# Designing a minibinder against 6-phosphogluconolactonase

A methionine at the very start of the chain marks one edge of this site on 6-phosphogluconolactonase from a Hydrogenedentes bacterium. A strand follows it, and the target's final helices lie alongside. All structures here are predictions, and the binding outcomes come from evaluating those modelled interfaces, not from experiments.

The target: MRAIVDSSPARRLAKDLVEFLNCVPDAHIAVSGGSTPRALFRILAAEYRGAVRWDRVTIWQVDERCVPPDDPQSNWRMLAEELLSQIPDLKSNRMEAERDGAADDYESLIRRHVREAAQRASQTTRNAGGAEQIEVRPMLSIPQLDLILLGMGADGHTASLFPGTAALEERERLVVRNAVPQLNTTRVTMTFPLINAARERWFLASGADKANAFKCVQTGELPSAKVCDPVWYVDSAVVGA

The starting binder, 79 residues long: QAFSGLSMRDNVIDFTGVSPEMRIEFFDEAAELRRQLRAEFAADDDDDDDDDDDEEFDARFLELLREVVERFAARLAQQ

Folding the sequences together gives this model.
């Protein structure tokens, strides 16, 4: 993993994101909600509107609250208000988490529009008589997003993949409905198979309340530790508290 | 991949090949460094919430953090 420590992690990420998007001719990126991504979206809309061919970029949602899109708790509402309304050329796909079947529908939509990356699993097995046999499992094709932008909660959750929840154990589905008993709610979320299939995974986190979770993640603890080879955009309070 | 081990370039700290135990030791030193720097800034200034002080603090922290990175990188090179 890499860590980028900056006084304004969102501003540093915005700069790097613009450079990234200008290198990808048909970019598919996923974004999270919350107060931390709000700063990023405002910087992009205010300072980088002309810096990217936005008509070549498609926004996906990492996760969503099971509420209408105009609800104050909707990740879509914040994304639409702060970014999509300001950059009308930007393409997007709303996670309609308030609807039954939303997870399966969103997975199907991703599979239709995002290029697959070949994944191979091979195992060497030993037959009776000592001969080795290579077992090649069928290649699982997973859509490869270009970039996934993640947050981390103070409990170390990312997306809506909370500690102790069933979605942490998902190995096949790309999008699931996840019950979150500690918040008495249900979410629709991308899973670790989809997140880890992406080309890039960038965390954005700030404030001292994230420091303990960030340290636990370094030891392989908490849900955010299951994200492979991430880049962390953090302030000094996350690293040094 | 030839550059496994702790390094810092353009404020990017690369932890490729750094063990969980050494990462924790590094972040424990970073936390102590930050505590000491906060005490120094509090001694020099009024209780001011100005963002300019935060930017100066962070710039100083990053300078000192680079020195910690260099010490840990030297330790890894001697294994």
């Amino acid at each position: 993993m890499r860590a980028i420590v900056d006084s304004s992690p969102a501003r540093r990420l915005a700069k790097d994101l613009v450079e990234f998007l200008n290198c990808v001719p048909d970019a598919h990126i996923a974004v999270s909600g919350g107060s931390t991504p709000r700063a990023l979206f405002r910087i992009l809309a205010a300072e980088y509107r002309g810096a990217v061919r936005w008509d070549r970029v498609t926004i996906w949602q990492v996760d969503e609250r099971c509420v209408p899109p105009d609800d104050p708790q909707s990740n879509w509402r914040m994304l639409a208000e702060e970014l999509l309304s300001q950059i009308p050329d930007l393409k997007s796909n709303r996670m309609e988490a308030e609807r039954d079947g939303a997870a399966d529908d969103y997975e199907s939509l991703i599979r239709r529009h995002v290029r697959e990356a070949a994944q191979r699993a091979s195992q060497t097995t030993r037959n009776a008589g000592g001969a080795e046999q290579i077992e090649v499992r069928p290649m699982l094709s997973i859509p490869q997003l270009d970039l996934i932008l993640l947050g981390m909660g103070a409990d170390g959750h990312t997306a809506s993949l909370f500690p102790g929840t069933a979605a942490l154990e998902e190995r096949e589905r790309l999008v699931v409905r996840n019950a979150v008993p500690q918040l008495n709610t249900t979410r629709v979320t991308m899973t670790f198979p989809l997140i880890n299939a992406a080309r890039e995974r960038w965390f954005l986190a700030s404030g001292a309340d994230k420091a303990n979770a960030f340290k636990c993640v370094q030891t392989g603890e908490l849900p955010s530790a299951k994200v492979c080879d991430p880049v962390w955009y953090v302030d000094s309070a996350v690293v040094g508290a | 991949q030839a550059f496994s081990g702790l390094s810092m370039r353009d404020n990017v700290i690369d932890f490729t090949g750094v063990s969980p135990e050494m990462r924790i030791e590094f972040f424990d030193e970073a936390a102590e460094l930050r505590r000491q720097l906060r005490a120094e800034f509090a001694a020099d200034d009024d209780d001011d919430d100005d963002d300019d002080d935060d930017e100066e603090f962070d710039a100083r922290f990053l300078e000192l953090l680079r020195e910690v990175v260099e010490r840990f990188a030297a330790r890894l090179a001697q294994q």

The binder's V12 to D14 form a strand that pairs with the target's opening strand. Its first helix lies against the target's F214 to T219 and S236 to G240, while its second reaches V5 and S236. This design is the current lead as we begin.

## R34Y

What does a ring do in place of arginine? R34, on the binder's first helix, hydrogen-bonds to the target's S236 and rests against S236, A237 and G240.

R34Y is predicted to improve binding and becomes the current lead. Tyrosine gives up the hydrogen bond but keeps the packing and extends it to A241. A flat ring probably suits these small residues better than a flexible, charged chain.

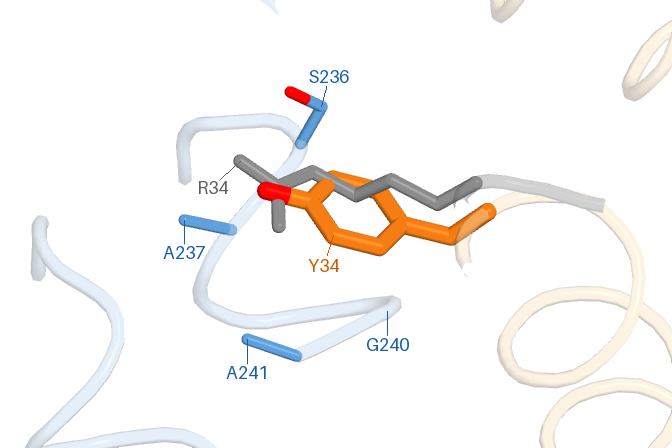
R34Y beside the target's S236, A237, G240 and A241, with the old side chain gray, the new one orange and target residues blue. Throughout, dashed lines are the polar contacts of just the one model drawn; the text counts only contacts that most of the models share.

## R23A

Can alanine stand in at position 23? On the same helix, R23 touches the target's M1 and hydrogen-bonds to Q218, including its backbone.

Predicted binding is impaired, so R34Y stays ahead. Alanine makes no lasting contact, presumably lacking both the reach and the hydrogen-bond donors.

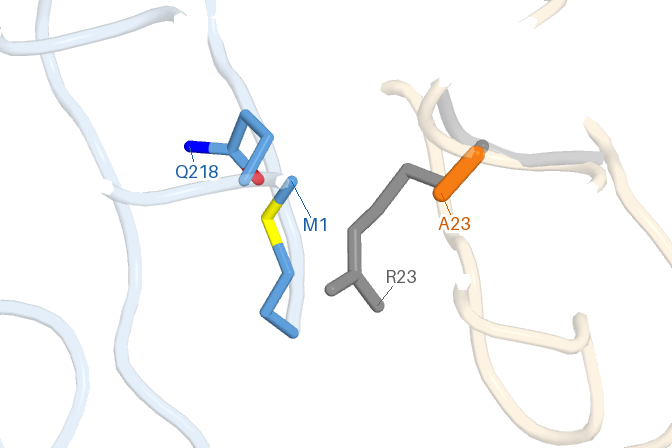
R23A with the target's M1 and Q218.

## I13N, F27R and F61W

What if the strand and both helices change together? The binder's I13 pairs with the backbone of the target's A3, F27 nestles among M1, F214, Q218 and V239, and F61 touches S236.

The candidate is predicted to impair binding severely and is dropped. It has no reliable docked position. A charge in F27's largely greasy pocket is a plausible cause, but the replacements cannot be separated.

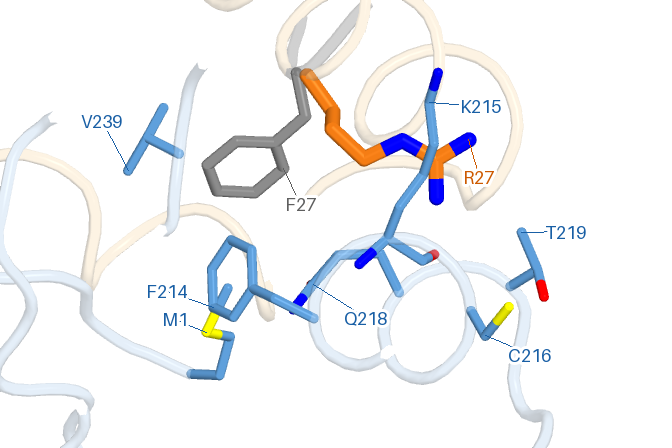
F27R, laid onto the earlier design's pose, among the target's M1, F214, K215, C216, Q218, T219 and V239.

## D10E, F27W and A31F

How do larger side chains fare? The binder's loop residue D10 hydrogen-bonds through its backbone to the target's R12, F27 fills its pocket, and A31 sits against G240.

Modelled binding is sharply impaired, and the current lead stands. E10 keeps its bond, and W27 adds contact with A3 and a hydrogen bond to Q218. F31, however, meets K215 instead of G240, and the binder's Y34 loses A241. The bulkier rings may crowd the helix, though neither can be blamed alone.

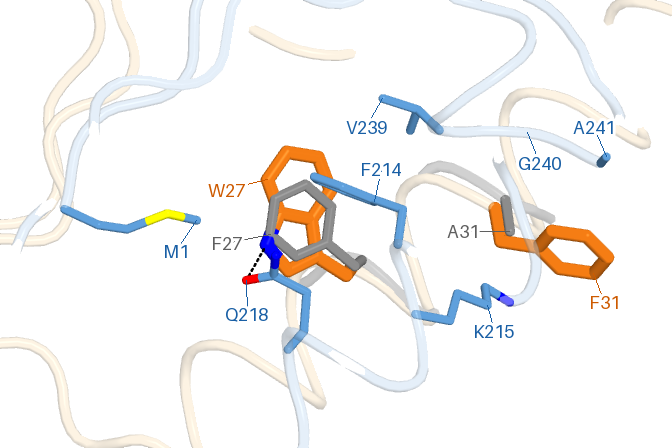
F27W and A31F near the target's M1, F214, K215, Q218, V239, G240 and A241.

## F27D

Would an acid suit position 27? The binder's phenylalanine contacts M1, F214, Q218 and V239, with the target's positively charged K215 nearby.

F27D is predicted to impair binding greatly and is discarded. Aspartate touches only K215, while the binder's I24 and A31 lose T219 and G240. Leaving the hydrophobic pocket unfilled likely loosens the helix around it.

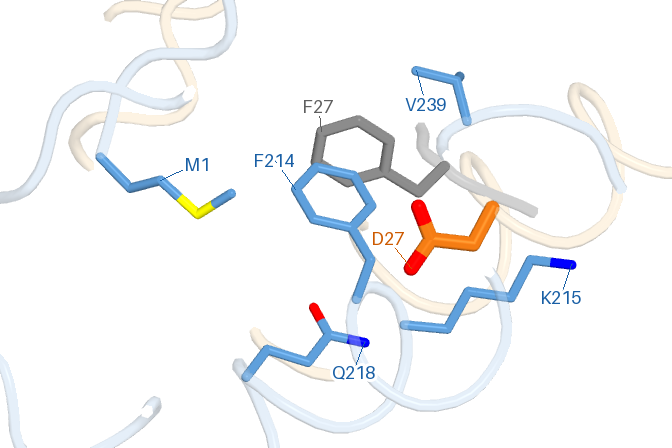
F27D with the target's M1, F214, K215, Q218 and V239.

## N11L, F15V and Y34M

What happens with nonpolar replacements at both ends of the binder's strand and on its first helix? N11 only grazes the target's A3 to V5 and R12. F15 lies against M1 and pairs with its backbone, while Y34 covers S236, A237, G240 and A241.

This candidate is set aside, with predicted binding badly impaired. No dependable bound arrangement emerges. Removing the rings could cost packing at separate patches, but each replacement's share is unknown.

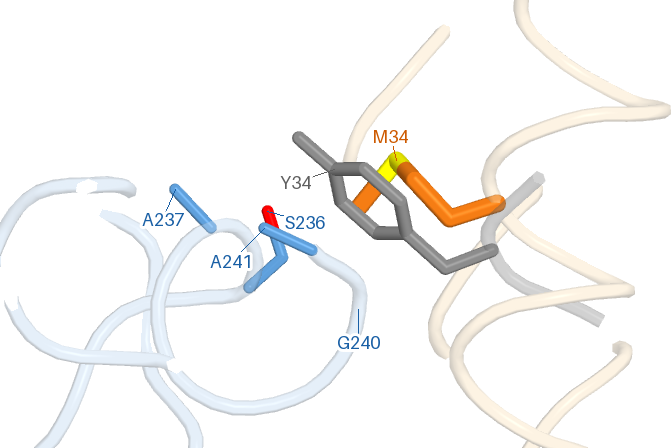
Y34M beside the target's S236, A237, G240 and A241.

## F27Y

Does an added hydroxyl matter? The binder's F27 presents a plain ring to M1, F214, Q218 and V239.

It does: F27Y is predicted to impair binding, and phenylalanine stays. Tyrosine keeps the other partners but loses M1, and the binder's R23 loses both M1 and its hydrogen bonds to Q218. The hydroxyl seems to disturb this closely fitted corner.

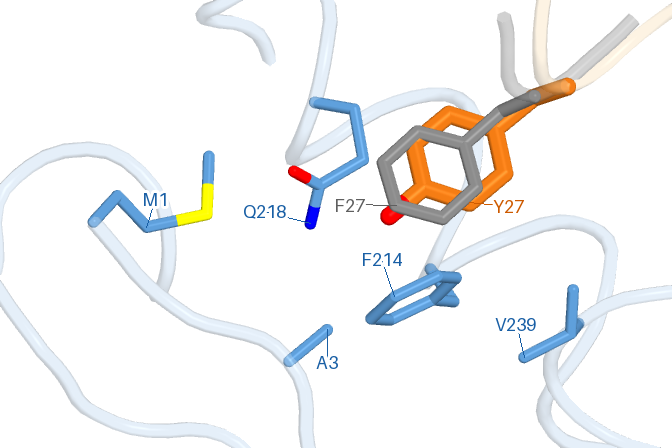
F27Y among the target's M1, A3, F214, Q218 and V239.

## R23Y, D28E and L62D

How does the binder respond to rearranged charges? R23 engages the target's M1 and Q218, D28 forms a salt bridge with K215, and L62, on the second helix, touches V5.

The combination impairs modelled binding and is not kept. Y23 retains only M1, while E28 and D62 make no stable contact. The binder's R35 also ends up near the like-charged K215. Any of these changes could contribute.

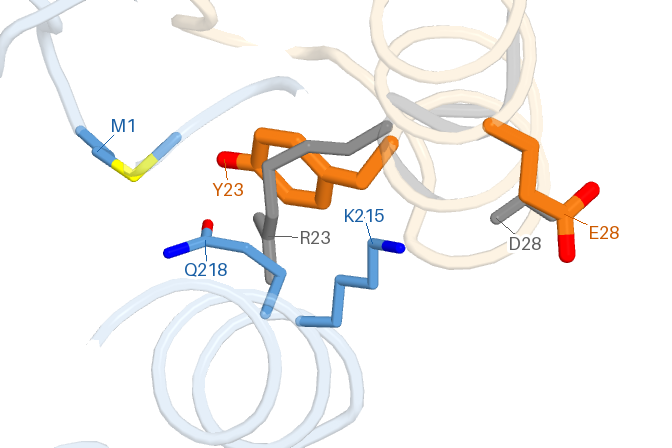
R23Y and D28E with the target's M1, K215 and Q218.

## D46G

What does glycine do in the binder's acidic loop? D46 lies between the helices, with no consistent target contact.

Predicted binding is essentially unchanged, as is the current lead. Glycine also stays clear of the target, which probably explains the indifference.

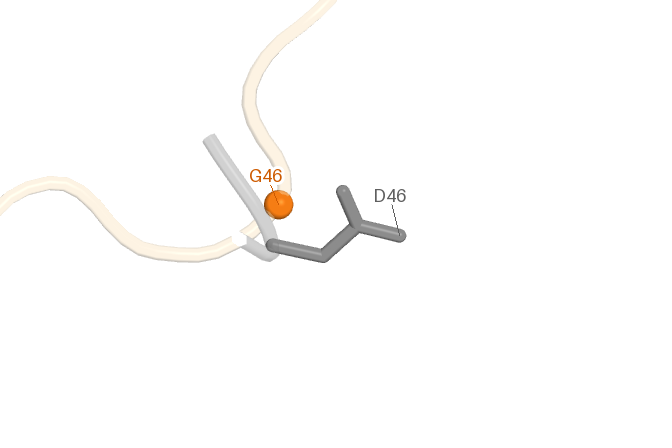
D46G, with no target residue close enough to be drawn.

## I13W

How does tryptophan sit on the binder's strand? I13 contributes a backbone hydrogen bond to the target's A3.

I13W is predicted to impair binding, so isoleucine remains. The backbone bond survives and tryptophan gains contact with V5, so the contacts do not explain the decline. Isoleucine's branched shape may simply support the strand better.

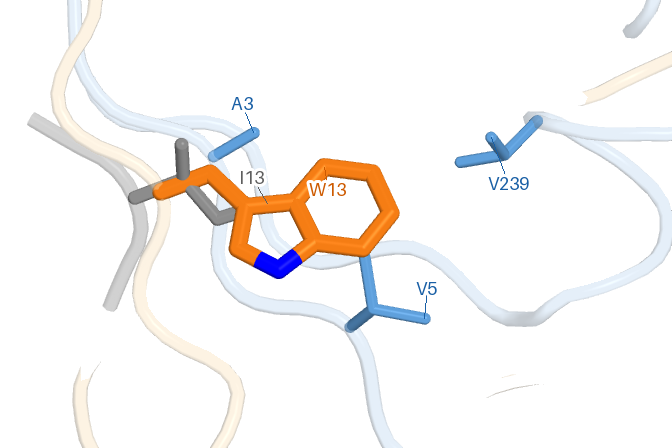
I13W near the target's A3, V5 and V239.

## D10E

What does a longer acid do on its own? The binder's D10 holds the target's R12 through a backbone hydrogen bond.

D10E leaves predicted binding about level and is not adopted. Glutamate makes the same bond, which needs no particular side-chain length. The earlier setback that included D10E therefore more likely came from F27W, A31F or both.

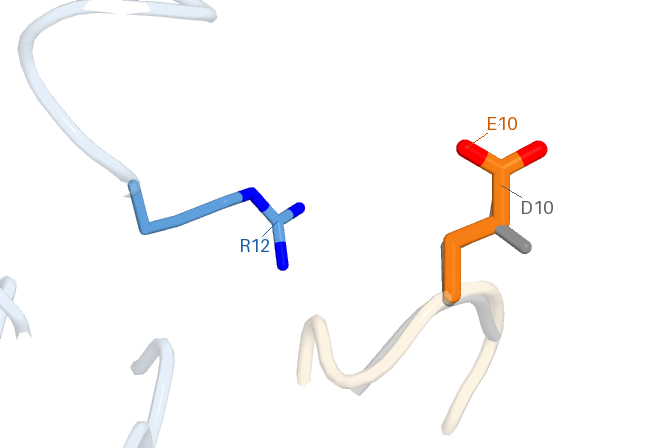
D10E beside the target's R12.

## A31S

How about a small polar residue at position 31? The binder's alanine rests against the target's G240.

Modelled binding hardly moves, and A31 is retained. Serine hydrogen-bonds to the backbone of V239 and G240, perhaps just repaying the cost of taking its hydroxyl out of water.

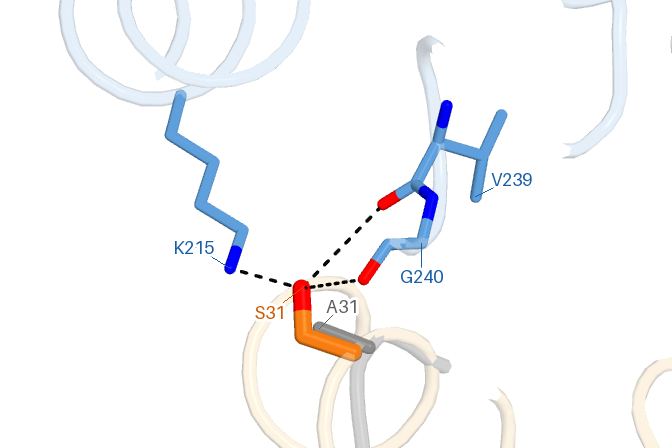
A31S with the target's K215, V239 and G240.

## Y34L

Can leucine do tyrosine's job? The binder's Y34 spreads across S236, A237, G240 and A241.

Y34L is predicted to impair binding heavily, leaving tyrosine in place. Leucine reaches only S236, and the binder's D58 loses a hydrogen bond to that serine. Hydrophobicity alone appears insufficient without the shape to span the patch.

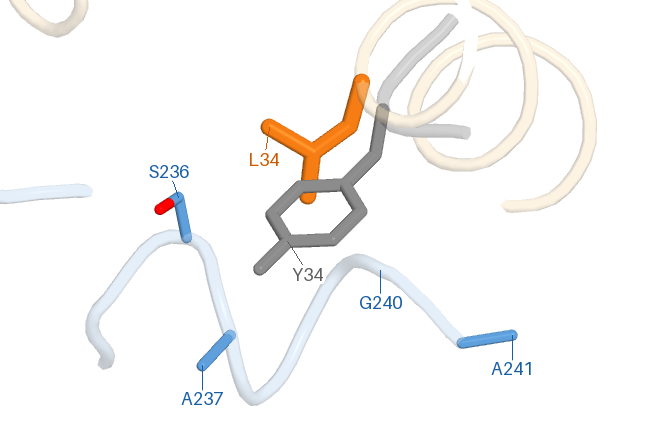
Y34L beside the target's S236, A237, G240 and A241.

## Y34H

And a smaller, more polar ring? The starting point is again Y34 lying over the target's S236, A237, G240 and A241.

Predicted binding holds about steady, and the current lead is kept. Histidine touches S236 and G240 and hydrogen-bonds to the backbone of S236, while the binder's A31 picks up A241. These gains may offset the ring's narrower coverage.

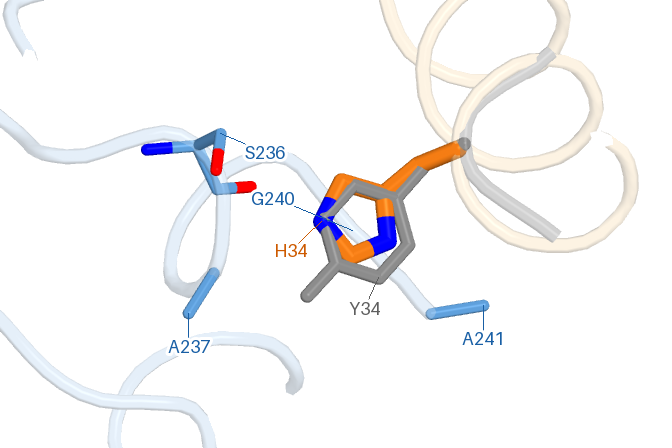
Y34H beside the target's S236, A237, G240 and A241.

## L33K, D53A and D54Q

Do positions outside the interface count? The binder's L33, on the first helix, and D53 and D54, on the second, have no regular target contact.

Together the replacements are predicted to improve binding, and this candidate becomes the current lead. K33 and A53 stay off the target, Q54 just brushes S236, and the binder's F61 gains V239. That gain also appears in poorer candidates, so the contacts offer little explanation. Reduced negative charge might steady the very acidic binder, but no single replacement can be credited.

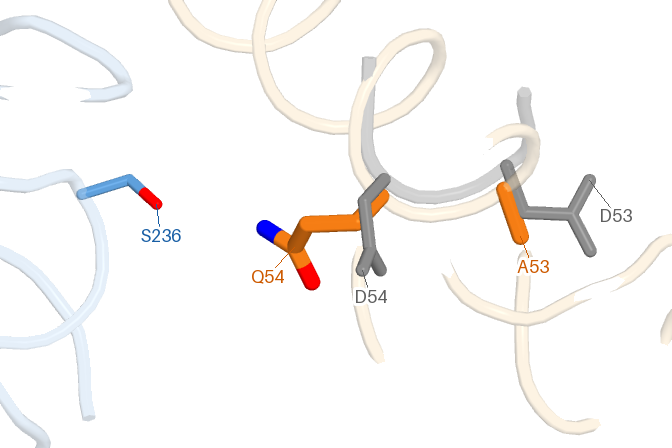
D54Q and D53A near the target's S236.

## What this target wants

The best design overall carries R34Y, L33K, D53A and D54Q, and its interface is predicted with confidence.

Its sequence: QAFSGLSMRDNVIDFTGVSPEMRIEFFDEAAEKYRQLRAEFAADDDDDDDDDAQEEFDARFLELLREVVERFAARLAQQ

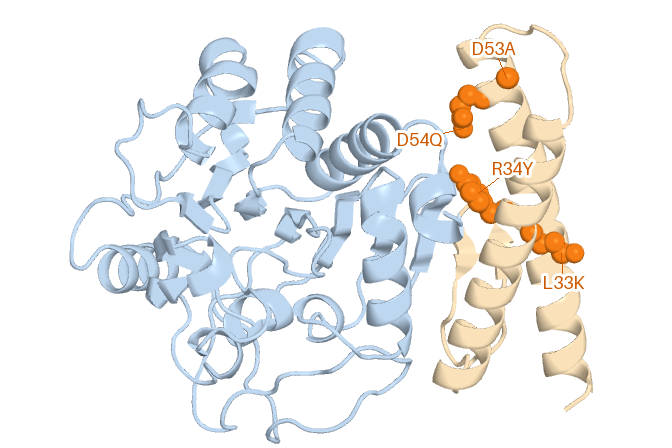
The whole final complex, with the target pale blue, the binder pale orange and side chains that differ from the start as orange spheres.

The predictions favor phenylalanine at binder position 27, in the pocket formed by the target's M1, F214, Q218 and V239. They favor a flat ring, tyrosine or histidine, at 34 over the patch around S236 and G240, and arginine at 23 to hydrogen-bond with Q218. Small residues, alanine or serine, fit at 31.

The favored design also pairs the backbones of I13 and F15 with the target's A3 and M1, bridges D28 to K215, and sets L62 and L65 against V5, though these contacts are not tested in isolation. Positions 10 and 46 tolerate the replacements tried.

The models argue against aspartate or tyrosine at 27, leucine at 34, alanine at 23 and tryptophan at 13. Adding bulk at 27 and 31 together is also disfavored, even when it brings new contacts.